# A nanobody against a mycobacterial LysM domain: mutations at the interface

The target is a LysM peptidoglycan-binding domain-containing protein from *Mycolicibacterium*, and the sequence here may be one domain of it. The binder is a nanobody of 120 residues.

Target: AGGVVGSDAVIPGWLAVVQVHTGESLQQVAQRVAPDAPVGDVVDRIRELNELDSVTLAAGQTLIAPVA

Starting nanobody: EVQLVESGGGLVQPGGSLRLSCTTSTSEIDLFKMGWYRQAPGKQRELVASIIPQDITTYADSMKGRFTISRDNARNTVFLEMNNLTTEDTAVYYCNAKDLGSSPGTPAYWGQGTQVTVSS

Predicted structure:
Amino acid sequence: AGGVVGSDAVIPGWLAVVQVHTGESLQQVAQRVAPDAPVGDVVDRIRELNELDSVTLAAGQTLIAPVA
Amino acid sequence: EVQLVESGGGLVQPGGSLRLSCTTSTSEIDLFKMGWYRQAPGKQRELVASIIPQDITTYADSMKGRFTISRDNARNTVFLEMNNLTTEDTAVYYCNAKDLGSSPGTPAYWGQGTQVTVSS
Repeated sequence: AGGVVGSDAVIPGWLAVVQVHTGESLQQVAQRVAPDAPVGDVVDRIRELNELDSVTLAAGQTLIAPVA
Repeated sequence: EVQLVESGGGLVQPGGSLRLSCTTSTSEIDLFKMGWYRQAPGKQRELVASIIPQDITTYADSMKGRFTISRDNARNTVFLEMNNLTTEDTAVYYCNAKDLGSSPGTPAYWGQGTQVTVSS
């Protein structure tokens, strides 16, 4: 078995204001804005950037997110 | 191991203004989420304002229009200008820093706080 050589998780460095689409979860927002990054890490970063306590979002809500 | 030192607190009359400063030991504050939080006696700590890379700012609804967060990257300092103060603004104000270059969930750094008292 080969060893795992870690590389830094690649969350985009550019930040933008995005809107939550109707029915969209935070996980779905993360996949949309940064599709090539680990979704869990992007979700956690979005929560940090916006001081979110939960994953419940309203349609049209704006968020700051890392965007590819 | 980033150190944060708040200053500028004090006693002020209602309607008055104060400018808080937070000096950091890092020269890279433009890569951080920097914020001001406050805690009044008997209440939970709450966000007042934050500033992230690209100078995107966020304010708690009750502070919007009265408080302004800004930063001076050359001096490694974050400011909170507080105007039209009321007794409800009385609290210890804390500086907070989160390194956005680290993995999400890495603990933030906190200062020791500076007291703001608004009293007639």

Nobody has measured binding here; the structures and the effects of every mutation are what a structure prediction model computes. Residues are numbered sequentially along each chain, not by an antibody scheme.

The site on the target mixes grease and charge. L15, L49 and I64 offer oily surface, with W14, G13 and I11 in nearby loops. Around them sit the acids D41, D44, E48 and E51, and one base, R45.

In the starting model, all three CDRs of the nanobody take part. In CDR1, K33 forms a salt bridge with the target's E51 and packs against E48, L49 and E51. In CDR2, I52 lies on L15, L49 and I64, P53 on L15, and I56 on I64, while Q54 packs on W14 and L15 and hydrogen-bonds to the backbone of L15. In CDR3, K98 pairs with E48, L100 packs on R45 and L49, and P104 covers I11, D41, D44 and R45. The backbones of L100 and S102 hydrogen-bond to R45, and that of G105 to E48. Two framework residues, Y37 and L47, reach E51.

## 1. S103T

S103T, in CDR3, leaves predicted binding essentially unchanged, so the starting design stays the incumbent. S103 only grazes the target's R45, and T103 does the same. Serine and threonine are both small and polar, which probably explains why so little happens at a position with so little contact.

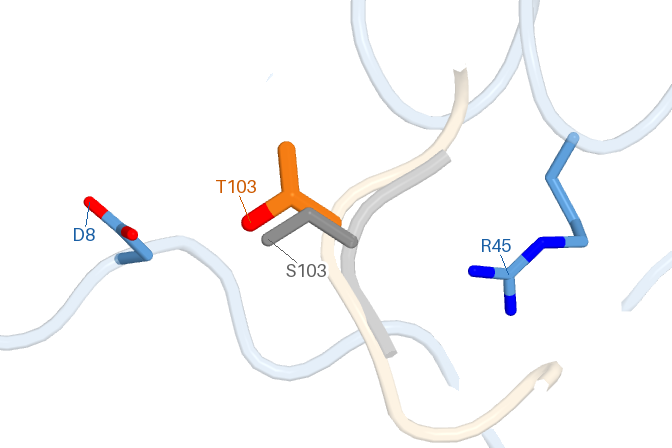
S103T in close-up, with the old side chain in gray, the new one in orange, and the target's D8 and R45 in blue. Here and below, any dashes link polar atoms that lie close in one sampled model; a bond that most other predictions lack is treated as absent in the text.

## 2. K33S

K33S, in CDR1, is predicted to diminish binding by a large margin, and the incumbent stands. K33 carries the salt bridge to the target's E51 and also lies against E48 and L49. With S33 the model finds no placement it trusts, so there are no new contacts to compare. The likely reason is charge: serine is short and neutral, and cannot replace lysine's attraction to an acidic patch.

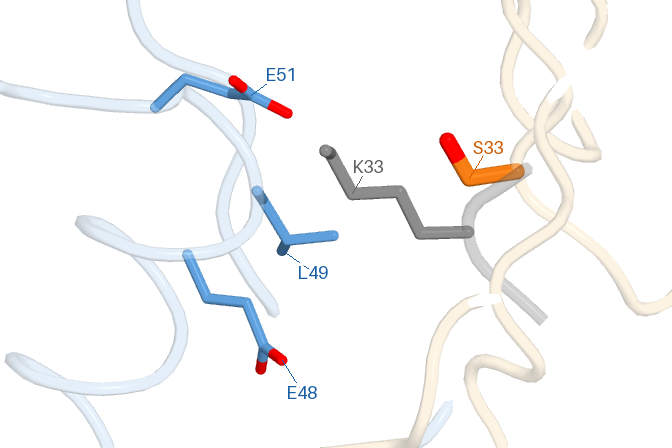
K33S in close-up, with the target's E48, L49 and E51.

## 3. G105A

G105A, in CDR3, brings a large predicted loss despite adding only a methyl group. The incumbent is unchanged. G105 has no side chain to offer; its contribution is a backbone hydrogen bond to the target's E48. The complex with A105 is not modelled with confidence, so the fate of that bond is unclear. An inference from size is that the loop has little room for any side chain here.

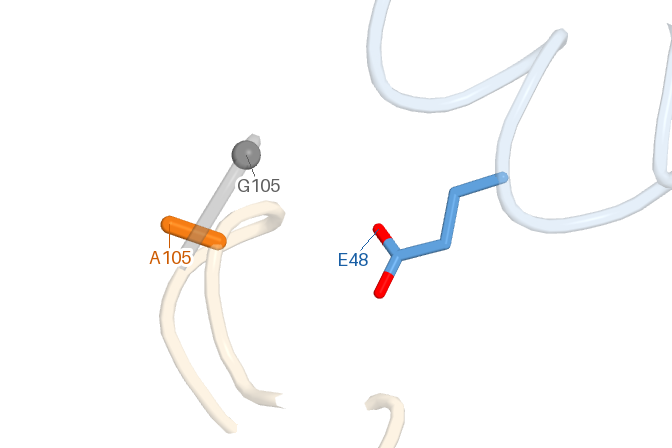
G105A in close-up, with the target's E48.

## 4. T58S + S102T + G105D

T58S in CDR2, together with S102T and G105D in CDR3, is predicted to diminish binding greatly, and the incumbent remains. T58 merely brushes the target's I64, whereas S102 and G105 give backbone hydrogen bonds to R45 and E48. No reliable pose emerges for the triple mutant. G105D would set a negative charge close to the acidic E48, a plausible source of trouble, but the three mutations are not separated.

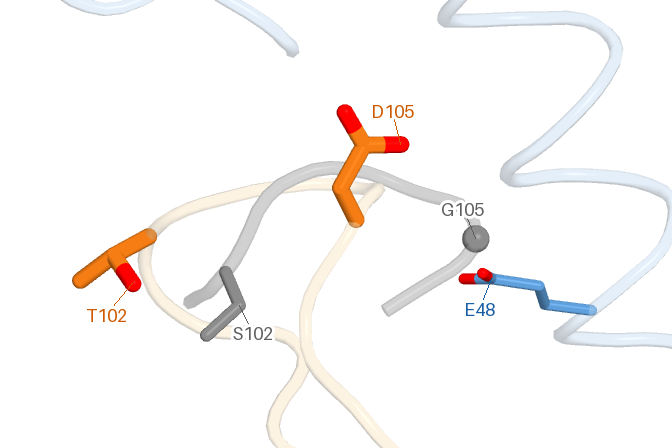
S102T and G105D laid onto the earlier design's pose, with the target's E48.

## 5. L100G

L100G, in CDR3, produces a large predicted loss, and the incumbent holds. L100 packs on the target's R45 and L49, and its backbone hydrogen-bonds to R45. Glycine keeps a backbone but has no side chain to cover L49. Losing that oily surface probably matters, though the model gives no dependable pose in which to check.

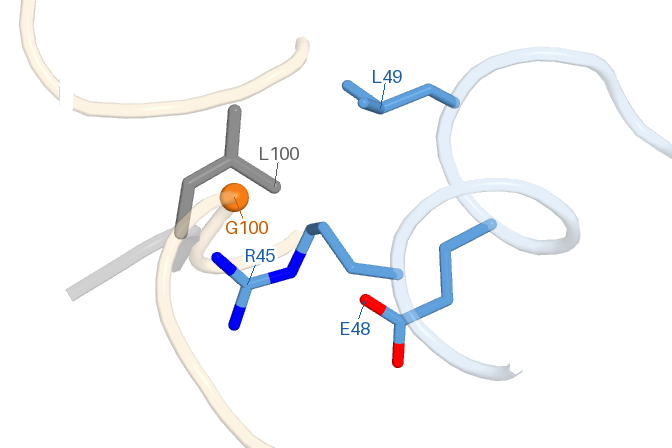
L100G laid onto the earlier design's pose, with the target's R45, E48 and L49.

## 6. I56L + L100I

I56L in CDR2, paired with L100I in CDR3, is also predicted to weaken binding severely. The incumbent is kept. I56 packs on the target's I64, and L100 on R45 and L49. Leucine and isoleucine match in size and greasiness and differ only in where they branch, so side-chain shape may matter at one or both positions. The pair does not reveal which, and the new pose is too uncertain to help.

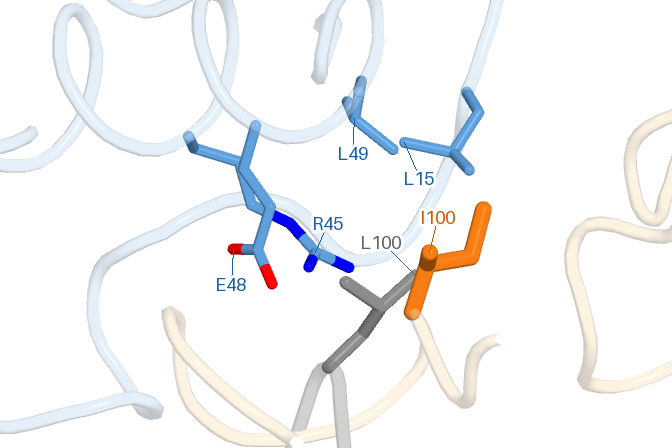
L100I in close-up, with the target's L15, R45, E48 and L49.

## 7. P53V + S103W + P104Y

P53V in CDR2, combined with S103W and P104Y in CDR3, costs a great deal of predicted binding, leaving the incumbent in place. P53 rests on the target's L15, S103 scarcely meets R45, and P104 lies across I11, D41, D44 and R45. The model cannot place the variant confidently. Two large aromatic rings side by side may be too bulky for this part of the interface, but P53V changes at the same time, so blame cannot be assigned.

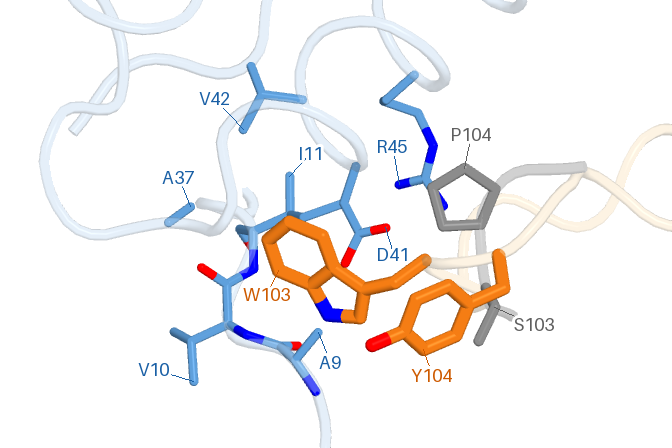
P104Y and S103W laid onto the earlier design's pose, with the target's A9, V10, I11, A37, D41, V42 and R45.

## 8. Q54L

Q54L, in CDR2, is predicted to diminish binding sharply, and the incumbent survives. Q54 packs on the target's W14 and L15, and its side chain hydrogen-bonds to the backbone of L15. Leucine is similar in size but has no polar group, so it cannot make that bond. This is the likeliest reason for the loss, although L54 comes without a trustworthy pose.

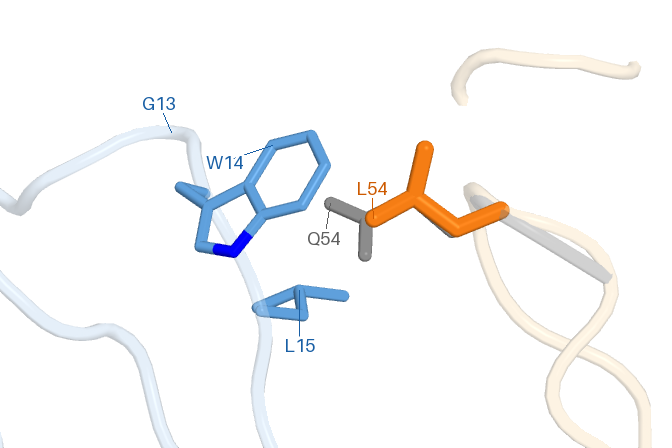
Q54L laid onto the earlier design's pose, with the target's G13, W14 and L15.

## 9. I52Y

I52Y, in CDR2, is predicted to boost binding, and it becomes the new incumbent. I52 packs on the target's L15, L49 and I64. Y52 keeps all three contacts, and its side chain adds a hydrogen bond to the backbone of L49. Tyrosine is both aromatic and polar, which probably suits a greasy patch with exposed backbone beside it.

The surroundings shift too. K33 exchanges its packing on L49 for a hydrogen bond to that residue's backbone, I56 moves from I64 to L15, and S102 loses its backbone hydrogen bond to R45. The gain therefore comes in spite of some lost contacts.

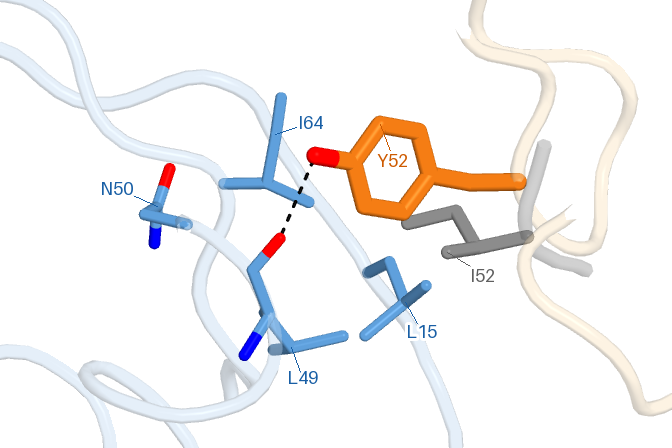
I52Y in close-up, with the target's L15, L49, N50 and I64.

## 10. I56M + D99L + P104L

I56M in CDR2, with D99L and P104L in CDR3, gives a plain predicted loss, so the I52Y design remains the incumbent. In that design I56 packs on the target's L15, D99 has no steady contact, and P104 just reaches E48. All three replacements are oily, yet no confident arrangement results. The contacts do not explain the loss, and the mutations cannot be told apart.

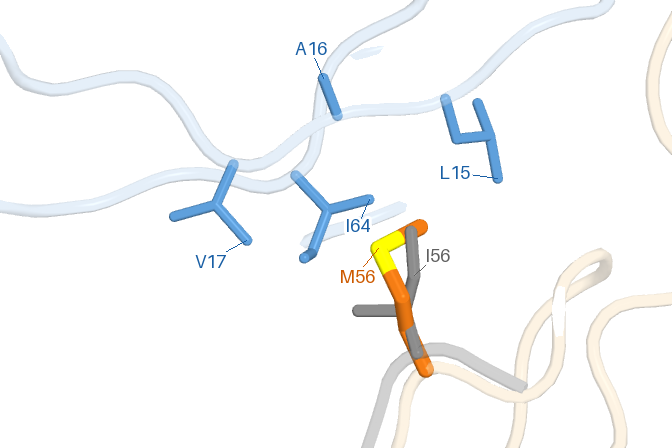
I56M in close-up, with the target's L15, A16, V17 and I64.

## 11. G101R + S103P

G101R and S103P, both in CDR3, together bring a predicted gain and are carried forward as the new incumbent. Neither does much at the surface: R101 has no steady contact, as with G101 before it, and P103 only skims the target's R45.

The visible changes lie elsewhere. K33 packs on L49 again in place of its hydrogen bond there, I56 regains I64, and the backbone of S102 bonds to R45 once more. These recovered contacts may account for the gain, but how the two mutations bring them about is not evident, nor is the share of each.

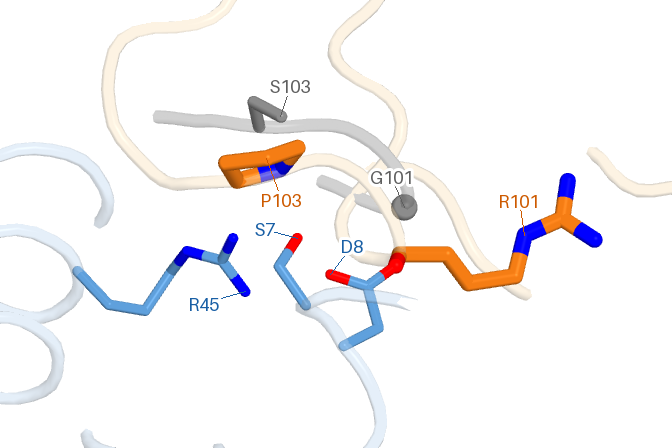
S103P and G101R in close-up, with the target's S7, D8 and R45.

## 12. Y52R + R101Y + P103A

Y52R in CDR2, joined by R101Y and P103A in CDR3, is predicted to cut binding heavily, and the incumbent stays. Y52 has the most to lose, with its packing on the target's L15, L49 and I64 and its hydrogen bond to the backbone of L49. R101 touches nothing steadily, and P103 hardly meets R45. Arginine is charged and lacks an aromatic ring, so it is probably a poor cover for that oily trio. With three mutations and no reliable pose, this stays a suspicion.

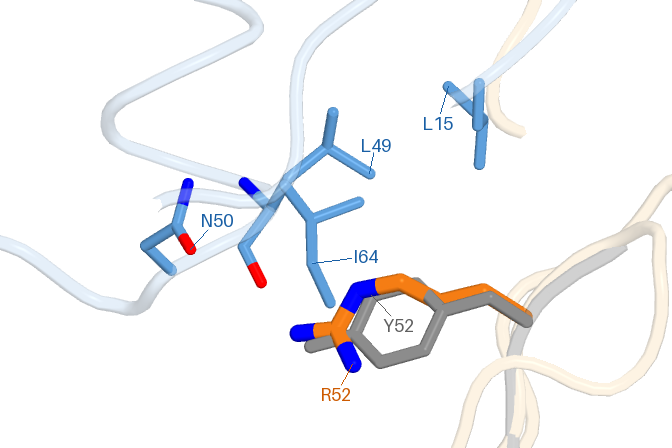
Y52R laid onto the earlier design's pose, with the target's L15, L49, N50 and I64.

## 13. Y52N

Y52N, now on its own, also leads to a large predicted loss. The incumbent is retained. Asparagine is polar and can hydrogen-bond, but it is much smaller than tyrosine and has no ring to spread over L15, L49 and I64. Hydrogen-bonding ability alone therefore seems insufficient at this position, though N52 has no confident pose to confirm it.

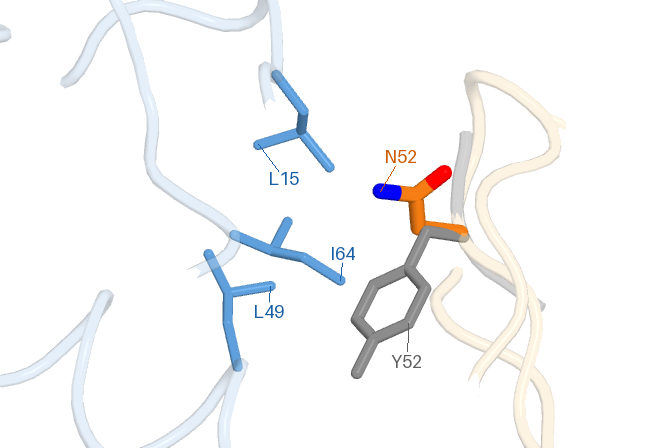
Y52N laid onto the earlier design's pose, with the target's L15, L49 and I64.

## 14. L100E + R101F + P103I

L100E, R101F and P103I, a cluster in CDR3, are jointly predicted to diminish binding by a wide margin, and the incumbent persists. L100 is the contact residue of the three, packing on the target's R45 and L49. Glutamate puts a charge where an oily side chain faced L49, which may be the main problem. The other two mutations cannot be excluded, and the model offers no firm pose.

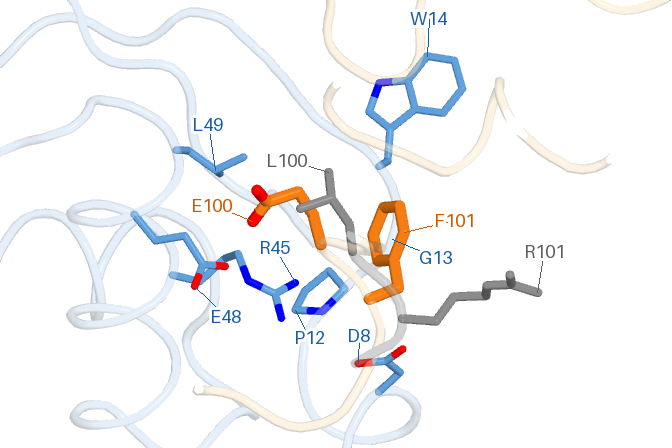
L100E and R101F laid onto the earlier design's pose, with the target's D8, P12, G13, W14, R45, E48 and L49.

## 15. D30E + L31F + S102L

D30E and L31F in CDR1, along with S102L in CDR3, are predicted to boost binding, and the trio enters the new incumbent. The contacts say little about why. Positions 30 and 31 have no steady contact with the target before or after. At 102 the backbone hydrogen bond to R45 is preserved, as it can be when only the side chain changes. The gain belongs to the set, and its cause remains open.

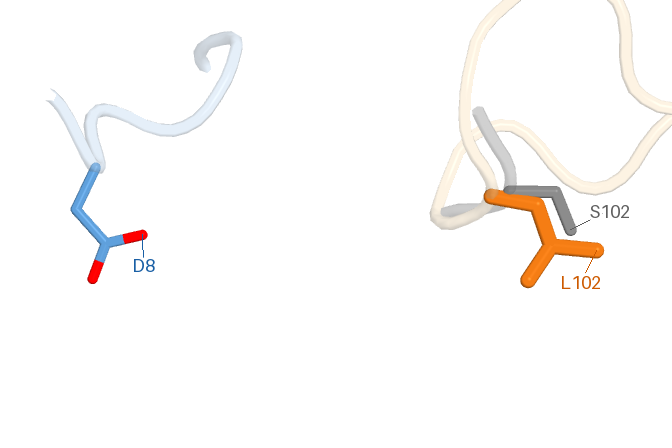
S102L in close-up, with the target's D8.

## 16. L100E + G105I

L100E and G105I, both in CDR3, yield a large predicted loss, so the incumbent is untouched. The first replaces an oily contact with the target's L49 by a charged side chain; the second puts a bulky one where glycine's backbone bonds to E48. Either could plausibly do harm, but they are tested together and the resulting pose is unreliable.

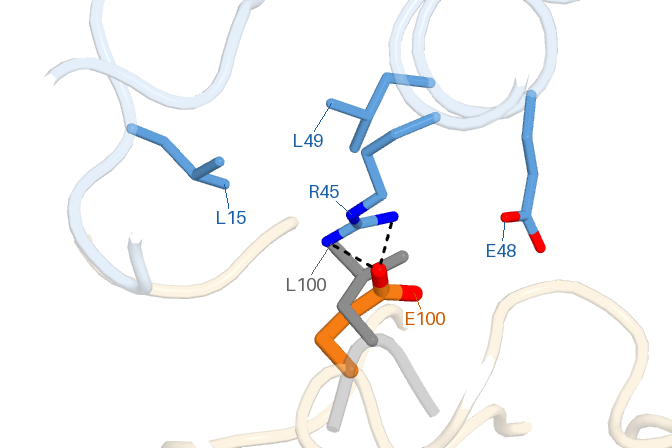
L100E in close-up, with the target's L15, R45, E48 and L49.

## 17. P53E + G105L

P53E in CDR2, with G105L in CDR3, is predicted to weaken binding greatly, and the incumbent is kept. Here the new contacts can be read. P53 packs on the target's L15, while E53 only brushes L15 and G13, perhaps because a charged side chain suits an oily neighbor poorly. L105 keeps the backbone hydrogen bond to E48 and even adds packing on D44. Keeping that bond is evidently not enough to rescue the pair in the prediction.

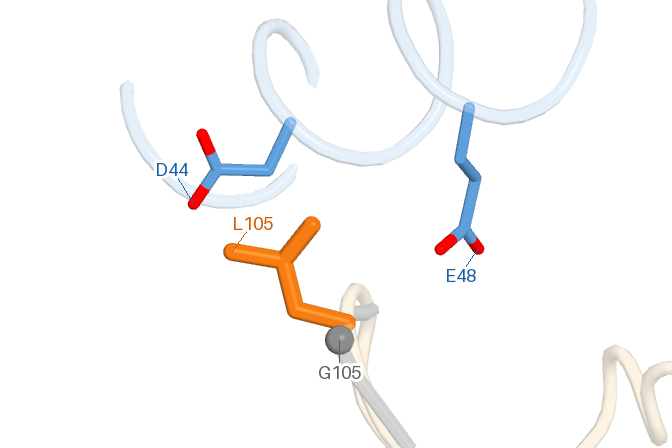
G105L in close-up, with the target's D44 and E48.

## The final design

The best design is the incumbent that candidate 15 established. It carries D30E, L31F, I52Y, G101R, S102L and S103P, and is predicted to bind far better than the start, through an interface modelled with moderate confidence.

Final nanobody: EVQLVESGGGLVQPGGSLRLSCTTSTSEIEFFKMGWYRQAPGKQRELVASIYPQDITTYADSMKGRFTISRDNARNTVFLEMNNLTTEDTAVYYCNAKDLRLPPGTPAYWGQGTQVTVSS

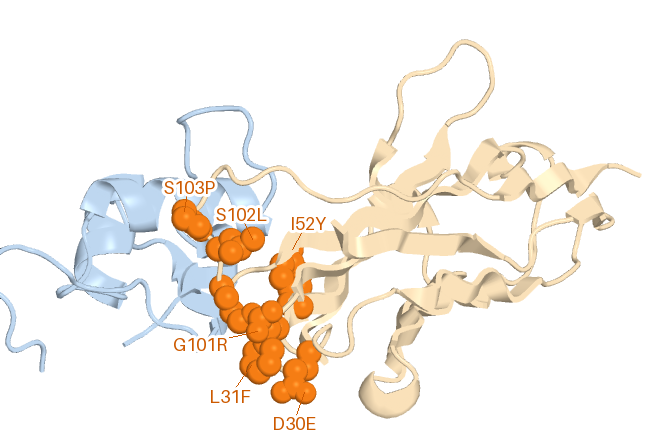
The whole final complex, with the target in pale blue, the binder in pale orange, and the side chains that differ from the start as orange spheres.

## What this target wants from a binder

The predictions favor a broad side chain at position 52 that is both aromatic and polar. Tyrosine covers the target's L15, L49 and I64 and bonds to the backbone of L49; asparagine alone loses heavily, and arginine does so in company. Next to it, position 54 favors a side chain that can hydrogen-bond to the backbone of L15, which leucine cannot.

Facing the acids, a positive charge is favored at 33, where lysine pairs with E51 and serine fails. K98 appears to play the same role against E48, though it is never varied, and neither is Y37, which bonds to E51.

Position 100 favors leucine against R45 and L49. Glycine alone is costly, while isoleucine and glutamate fail only alongside other mutations. Position 105 favors glycine: alanine alone brings a large loss, and aspartate, isoleucine and leucine all sit in losing combinations, so side chains there are best avoided.

The evidence is softer for P53, I56 and P104. They make oily contacts, and every candidate that replaces them loses, but always with other mutations present. Changes at 30, 31, 101, 102 and 103 accompany predicted gains with little new direct contact, so they are better treated as sets than as separate rules.